# Side-chain recognition between a nanobody and a cupin

Target, a cupin or one domain of it: MRRASLDFEGFFDVRQTTDDAQAAQMTLSPGQSTGGPDNLHADSDQWLYVTSGSGRATVDGEDVRFAAGDLLVIEAGETHEIENDGDEPLETLNLYVPPIY

Starting nanobody (VHH): QVQLVESGGALVQPGGSLRLSCAASGFTFRIISVRWYRQAPGKEREWVAGIVWSEDYTSYEDSVEGRFTISRDDARNTVYLQMNSLKPEDTAVYYCAARAVDASLVLKQYWGQGTQVTVSS

Folding the sequences together gives this model.
């Protein structure tokens, strides 16, 4: 068993990796975004849980809004961009299945 | 300018050892992970070993586990691949690749130029 705490310091950090999955924390300050129209993970699904804040995802060109408590799955090959268009930090837990990083 | 430079490739006999280095420079932002890949003539590039910076997690392809060891030196921004008990099938060009955040908050992968390892009797 291995334990790590999510402190959400900085934009992106991997917290746990196993053979099958990889967990990372991500924080976007107000007005920040990551990804883009060509950004995708070819062979891994990304499970994104919003721990705090709110934002907007564009997945394969479709806009989706989300807030704390929401869980998204971005399937392998889907393009995505995540934006914090709010006034508070957007903090997320991300699982990559299988590992990417 | 972000740069990865591999070194340490050589000709060795079966059963020998080599240590490869991957020196990173020009990174003004955090490195997330480094992976070693290899490509033998006429084959696809394949993953060999990886290290995840924040948790010090290391992983290996099955055929090299127990023989190869990946490690890092944070002071020098350098990753090593210690290769022991080398076999002719380990002959390949070895590449390091780093994943890091760029200034636009985009995770990108950077490649080195490669270093040749040849194992022959």
């Amino acid at each position: 068993m291995r334990r790590a705490s999510l402190d959400f310091e900085g934009f992106f950090d991997v917290r746990q990796t196993t053979d099958d999955a990889q967990a990372a924390q991500m924080t976007l300050s107000p007005g920040q975004s990551t990804g883009g129209p060509d950004n995708l993970h070819a062979d891994s699904d990304q499970w994104l849980y919003v721990t705090s804040g709110s934002g907007r995802a564009t997945v394969d060109g479709e806009d989706v809004r989300f807030a704390a408590g929401d869980l998204l799955v971005i399937e392998a090959g889907e393009t995505h961009e995540i934006e914090n268009d709010g006034d508070e930090p957007l903090e997320t837990l991300n699982l990559y299945v299988p590992p990417i990083y | 300018q972000v740069q990865l430079v591999e070194s340490g490739g050589a000709l060795v006999q079966p059963g020998g050892s080599l240590r490869l280095s991957c020196a990173a420079s020009g990174f003004t932002f955090r490195i997330i992970s480094v992976r070693w890949y290899r490509q033998a003539p006429g084959k696809e590039r394949e993953w060999v070993a990886g290290i995840v910076w924040s948790e010090d997690y290391t992983s290996y392809e099955d055929s090299v586990e127990g023989r190869f060891t990946i490690s890092r030196d944070d002071a020098r921004n350098t990753v090593y691949l210690q290769m022991n008990s080398l076999k002719p099938e380990d002959t390949a060009v070895y590449y390091c690749a780093a994943r890091a955040v760029d200034a636009s908050l985009v995770l990108k992968q950077y490649w080195g130029q490669g270093t040749q390892v040849t194992v022959s009797s």

The site comprised the target's strand from Phe12 to Thr17 and nearby residues, including Arg2, Phe11, Thr18, Asp19, Ile100 and Tyr101. The nanobody's CDR2 loop lay along the strand, CDR1 met target Phe12, Asp13, Ile100 and Tyr101, and CDR3 covered the aromatic residues. Numbering is sequential along each chain and follows no antibody scheme.

All structures and binding effects described here were predicted by computation, and none was measured. Each mutant was compared with its parent, the best design up to that point.

## 1. Ser33Leu

With Ser33Leu, the modelled complex seemed far more loosely bound. Ser33 in CDR1 had only grazed target Tyr101, and the leucine mutant could not be placed reliably on the target. There may have been too little room for the larger side chain. The parent was kept.

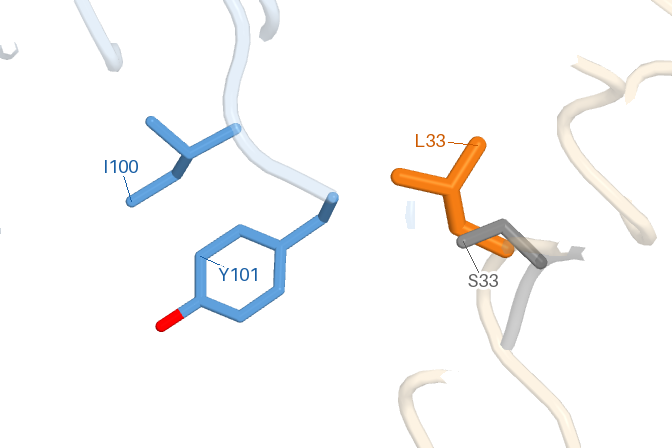
Ser33Leu beside target Ile100 and Tyr101, with the old side chain in gray, the new one in orange and the target residues in blue. The close-ups each come from a single predicted structure, whose polar contacts are dashed; the text follows the consensus of the predictions, so the two can differ.

## 2. Asp102Thr

As a result of Asp102Thr, predicted affinity increased. Neither residue at this CDR3 position made lasting contact with the target, and nearby Leu105 lost its packing against target Gln32 and its backbone hydrogen bond to target Thr34. The contacts therefore did not explain the gain, which may have reflected the loss of a negative charge or a change in loop shape. This mutant became the parent.

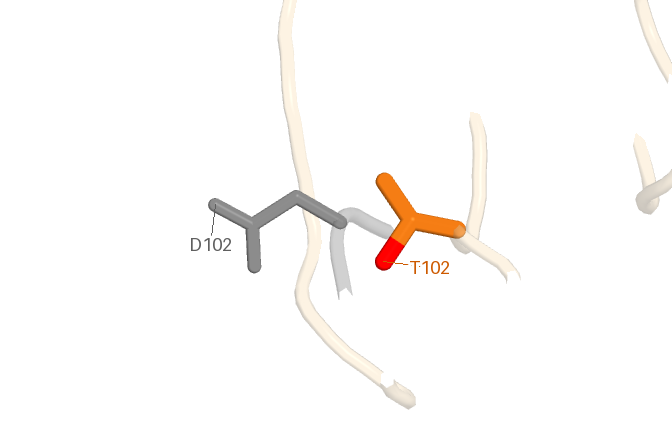
Asp102Thr, with no target residue near enough to be drawn.

## 3. Arg30Lys + Tyr57Phe + Leu105Phe

The Arg30Lys + Tyr57Phe + Leu105Phe mutant was predicted to bind the target less well. Lys30 preserved the salt bridge to target Asp13 but lacked arginine's hydrogen bond to the backbone of target Phe12. Phe57 still rested on target Thr17 and Thr18 but lost contact with Arg2 and, having no hydroxyl, the hydrogen bond to Asp19. Phe105 met target Phe11 as leucine had. The missing polar contacts were a plausible cause, and the parent was retained.

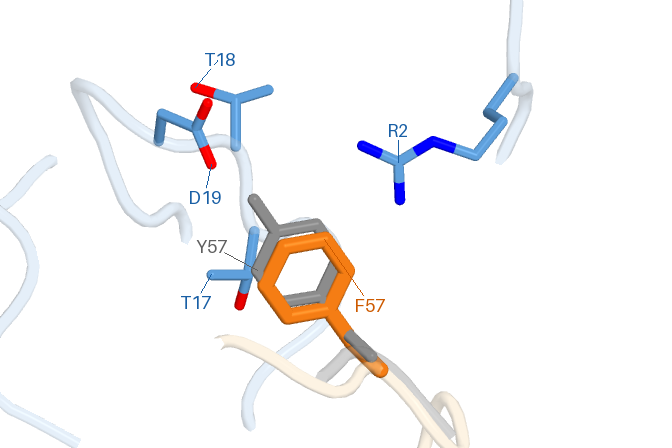
Tyr57Phe with target Arg2, Thr17, Thr18 and Asp19.

## 4. Ser33Thr + Arg35Gln + Arg99Gln

With Ser33Thr + Arg35Gln + Arg99Gln, the computed complex seemed more loosely bound. Thr33 made fuller contact with target Tyr101 than serine had, and Gln99 stayed against that residue. The shorter Gln35, however, lost arginine's hydrogen bonds to the backbone of target Ile100 and Tyr101. Ile32 gained packing against target Asp13, while Leu105 left target Phe11. The losses apparently outweighed the gains, and no substitution was kept.

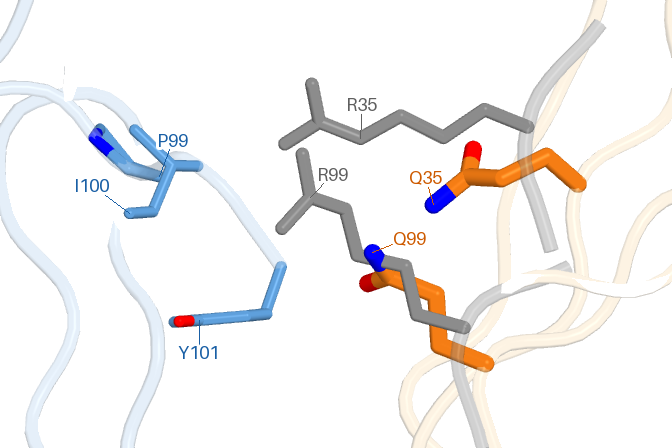
Arg99Gln and Arg35Gln near target Pro99, Ile100 and Tyr101.

## 5. Ile32Phe + Arg35Lys + Tyr57Pro

As a result of Ile32Phe + Arg35Lys + Tyr57Pro, predicted affinity fell sharply. No dependable binding arrangement emerged. In the parent, Ile32 lay against target Phe12 and Tyr101, Arg35 bonded to the target's terminal backbone, and Tyr57 covered target Arg2, Thr17 and Thr18. A bulkier ring, a poorer hydrogen-bond donor or a backbone-constraining proline could each have disturbed these contacts. The parent stood.

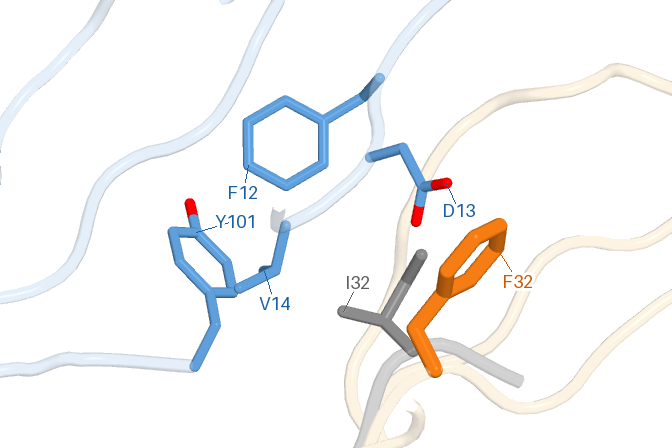
Ile32Phe laid onto the parent's pose, with target Phe12, Asp13, Val14 and Tyr101.

## 6. Glu55Leu + Val101Ile + Leu105Ile

For Glu55Leu + Val101Ile + Leu105Ile, the prediction was better binding. Glu55 in CDR2 had formed a salt bridge with target Arg2 and hydrogen bonds with target Thr17. Leucine gave these up and lay along the target strand from Val14 to Thr17. In CDR3, Ile101 reached target Phe12 as well as Phe11, and Ile105 stayed on Phe11. Ser54 also gained a hydrogen bond to target Asp13, and Arg35 packed against target Ile100.

Broader nonpolar contact may have been worth more than the bonds of a carboxylate, which is costly to strip of water. No single substitution could be credited, and all three passed into the new parent.

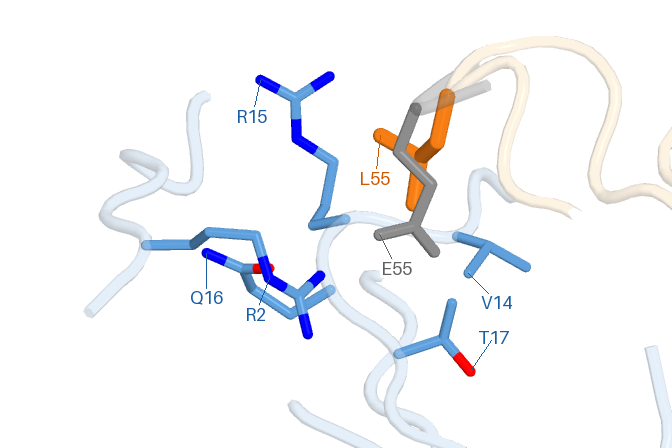
Glu55Leu with target Arg2 and Val14 through Thr17.

## 7. Ile32Gln + Leu55Asn + Arg99Leu

With Ile32Gln + Leu55Asn + Arg99Leu, the modelled complex seemed much more loosely bound. Its geometry was too uncertain to assign contacts. Polar amides had replaced the nonpolar side chains facing target Phe12, Tyr101 and the strand, while leucine had replaced the arginine lying on target Ile100 and Tyr101. Loss of hydrophobic packing was a reasonable inference. The parent was kept.

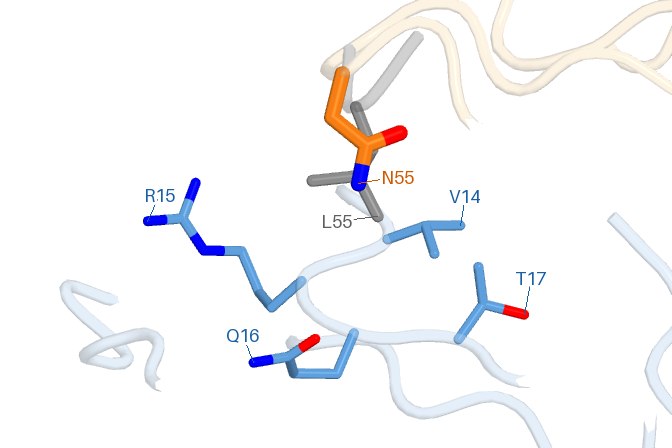
Leu55Asn laid onto the parent's pose, beside target Val14 through Thr17.

## 8. Arg35Gly + Ser54Ile + Ile105Met

As a result of Arg35Gly + Ser54Ile + Ile105Met, computed affinity decreased greatly. Glycine offered nothing in place of Arg35's packing against target Ile100 and its hydrogen bond to the backbone of target Pro99. Ile54 merely brushed the strand where serine had bonded to target Asp13 and the Val14 backbone. Since Met105 still met target Phe11, the lost polar anchors were the likelier cause. The mutant was set aside.

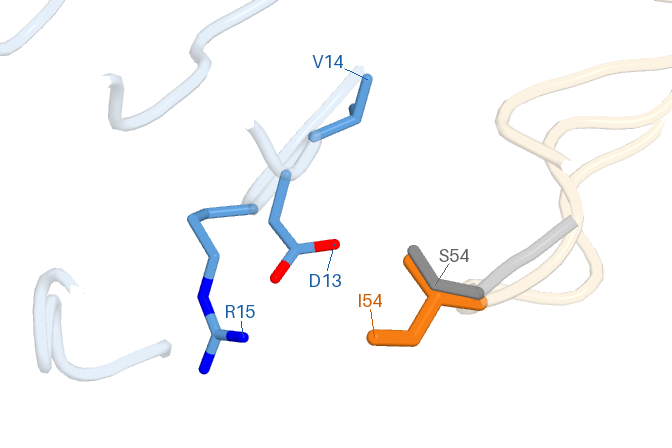
Ser54Ile with target Asp13, Val14 and Arg15.

## 9. Leu55Asn + Ile105Asp

The Leu55Asn + Ile105Asp mutant was expected to bind the target less well. Asn55 retained only a glancing contact with target Arg15 where leucine had covered the strand, and Ser54 lost its hydrogen bond to target Asp13. Asp105 still touched target Phe11, although a carboxylate was probably a poorer partner for that ring than isoleucine. The parent was unchanged.

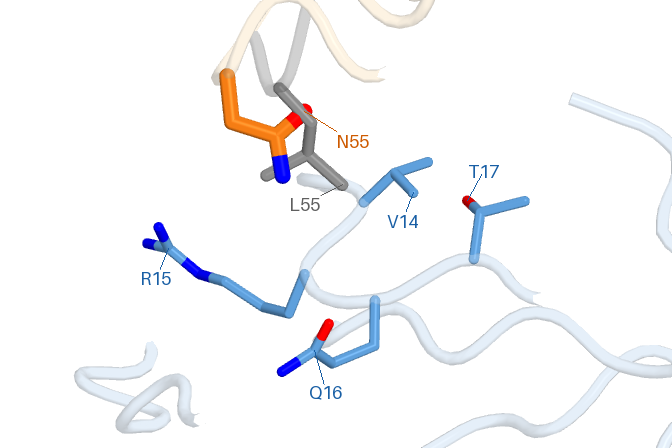
Leu55Asn with target Val14, Arg15, Gln16 and Thr17.

## 10. Tyr57Trp + Arg99Tyr

With Tyr57Trp + Arg99Tyr, the modelled complex seemed more tightly bound. Trp57 gave up tyrosine's hydrogen bonds to target Asp19 but covered target Arg2 in addition to Thr17 and Thr18. Tyr99 took over arginine's packing against target Ile100 and Tyr101. Elsewhere, Ile105 reached target Gln32, while Arg35 and Leu107 ceased to pack against target Ile100 and Phe11, respectively. Broad, rigid rings may have fitted these surfaces better, though their separate effects were unresolved. Both were carried forward.

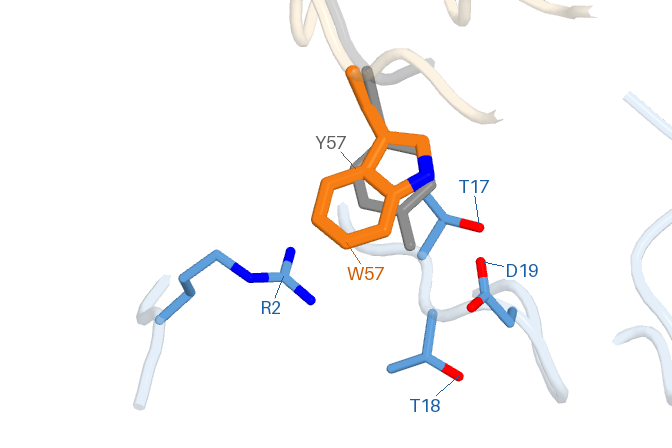
Tyr57Trp with target Arg2, Thr17, Thr18 and Asp19.

## 11. Ile32Val + Ser33Asp + Tyr99Phe

As a result of Ile32Val + Ser33Asp + Tyr99Phe, predicted affinity dropped steeply. All three parent residues had touched target Tyr101, and the mutant had no well-defined position on the target. A charge beside that ring was a plausible culprit, but the shorter side chain at 32 and the missing hydroxyl at 99 could also have mattered. The parent was retained.

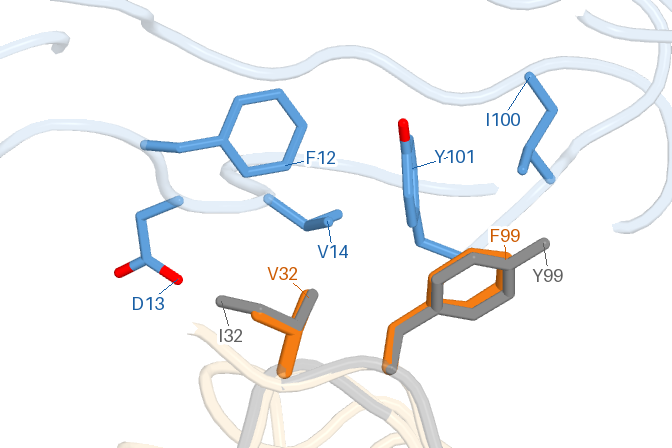
Ile32Val and Tyr99Phe laid onto the parent's pose, with target Phe12, Asp13, Val14, Ile100 and Tyr101.

## 12. Ser33Ile + Tyr99Val + Leu107Asp

For Ser33Ile + Tyr99Val + Leu107Asp, the prediction was far weaker binding. Ile33 and Val99 remained against target Tyr101, but valine fell short of target Ile100. Asp107 in CDR3 exchanged leucine's packing against target Phe12 and Tyr101 for a hydrogen bond to the latter. Ser54 also lost its bond to target Asp13, and Ile105 left target Gln32. The new bond apparently could not repay these losses, and the parent stood.

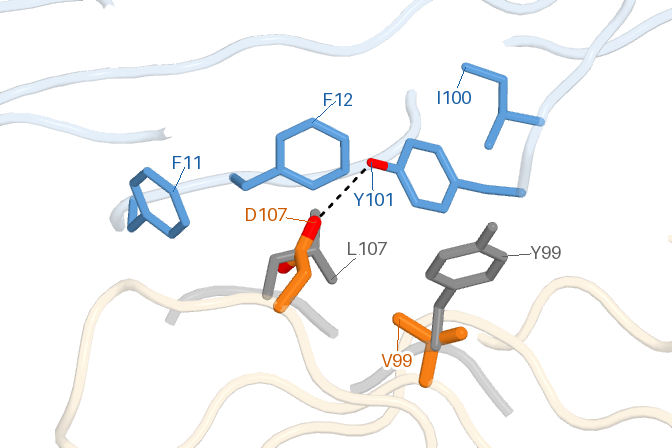
Leu107Asp and Tyr99Val with target Phe11, Phe12, Ile100 and Tyr101.

## 13. Leu55Asn + Tyr99Leu

With Leu55Asn + Tyr99Leu, the computed complex seemed far more loosely bound. The mutant could not be positioned with confidence. Leu55 had covered target Val14 through Gln16, and Tyr99 had covered target Ile100 and Tyr101, so separate parts of the interface may have weakened together. Neither substitution was kept.

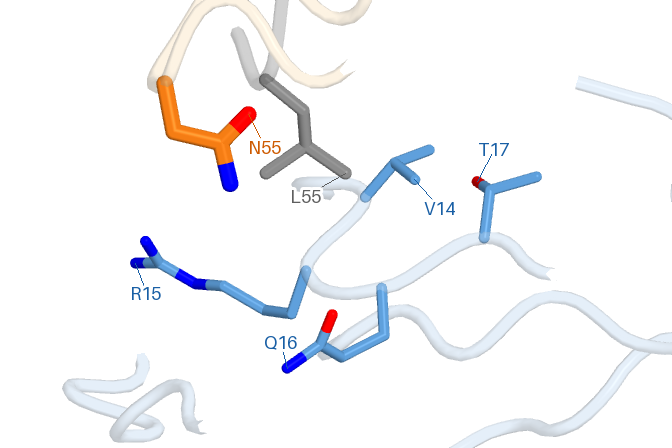
Leu55Asn beside target Val14 through Thr17.

## 14. Ile32Phe + Leu55Asn + Ile105Asp

As a result of Ile32Phe + Leu55Asn + Ile105Asp, expected affinity decreased greatly. No reliable interface formed in the model. Asn55 and Asp105, a pair already unfavorable in mutant 9, replaced nonpolar residues facing the target's strand, Phe11 and Gln32. Phe32 may also have crowded target Phe12 and Tyr101, although the change of parent prevented a clean comparison. The mutant was set aside.

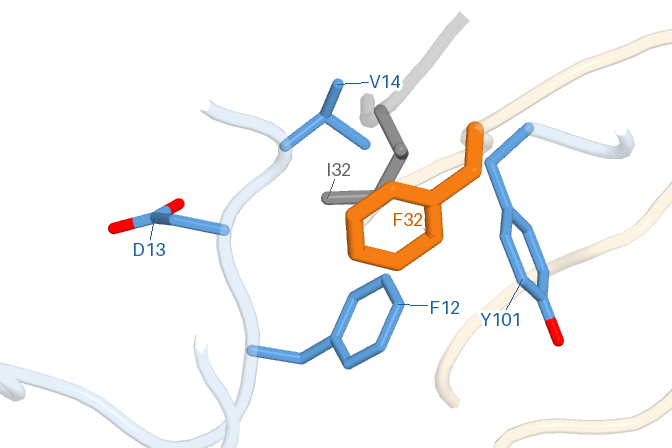
Ile32Phe with target Phe12, Asp13, Val14 and Tyr101.

## 15. Ile32Ser

The Ile32Ser mutant was predicted to bind the target less well. Where isoleucine had packed against target Phe12 and Tyr101, serine only skimmed those residues and target Val14. Leu55 also lost contact with target Val14 and gained Thr17. This isolated substitution suggested that nonpolar bulk at position 32 helped to span the aromatic residues. The parent was kept.

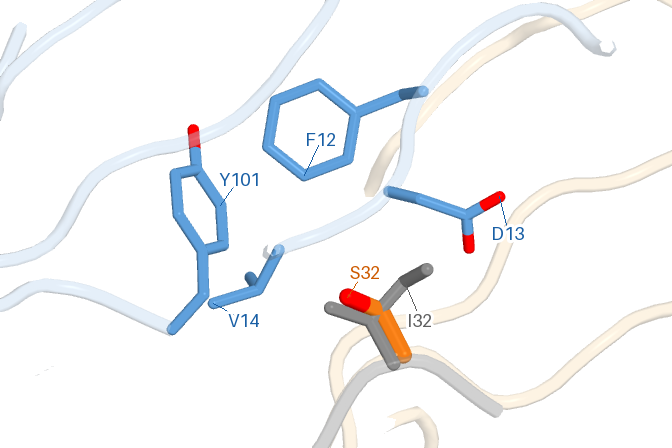
Ile32Ser with target Phe12, Asp13, Val14 and Tyr101.

## 16. Val52Tyr + Ser54Phe + Leu107Arg

With Val52Tyr + Ser54Phe + Leu107Arg, the modelled complex seemed much more loosely bound. Tyr52 kept valine's contact with target Val14, reached target Thr17 and Tyr101, and bonded to target Gln22 and the Tyr101 backbone. Arg107 added target Phe11 to leucine's packing partners and formed hydrogen bonds with target Thr34, Tyr96 and Tyr101.

However, Phe54 lost serine's bonds to target Asp13 and Val14, Ile32 and Ser33 came away from target Tyr101, and Leu55 left target Val14. The larger side chains may have made their contacts by displacing the existing fit. The parent was retained.

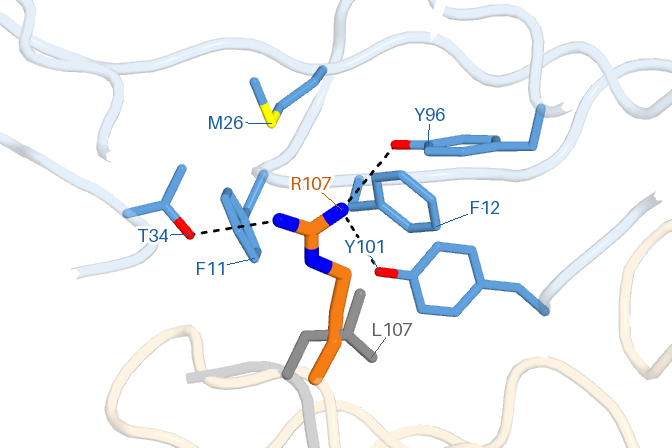
Leu107Arg with target Phe11, Phe12, Met26, Thr34, Tyr96 and Tyr101.

## The resulting design and the preferences of the site

Mutant 10 was the best design overall: QVQLVESGGALVQPGGSLRLSCAASGFTFRIISVRWYRQAPGKEREWVAGIVWSLDWTSYEDSVEGRFTISRDDARNTVYLQMNSLKPEDTAVYYCAAYAITASIVLKQYWGQGTQVTVSS

It carried Glu55Leu + Tyr57Trp + Arg99Tyr + Val101Ile + Asp102Thr + Leu105Ile. Its interface was modelled with confidence, and it was predicted to bind far better than the starting nanobody.

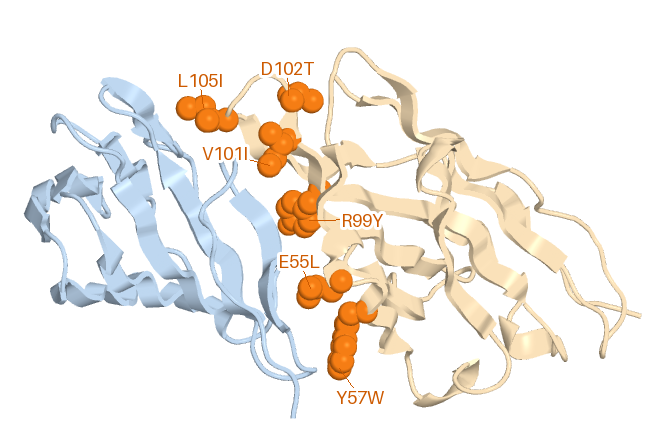
The whole final complex, with the target in pale blue, the nanobody in pale orange and the side chains that differ from the start as orange spheres.

The predictions favored nonpolar cover for target Phe11, Phe12, Ile100 and Tyr101, supplied by branched aliphatic side chains at binder positions 32, 101, 105 and 107 and a tyrosine at 99. Along the target strand, they favored the binder's Val52, Leu55 and Trp57. Polar anchors accompanied this packing: binder Arg30 and Ser54 engaged target Asp13 and the neighboring backbone, and binder Arg35 bonded to the backbone of target Ile100. A small serine suited binder position 33, and threonine was preferred to aspartate at 102 for reasons the contacts did not reveal.

The predictions argued against polar or charged replacements at binder positions 32, 55, 105 and 107, bulky ones at 33 and 54, and the removal of Arg35, although most of these were tested only in combination. Added hydrogen bonds did not rescue predicted affinity when established packing was lost.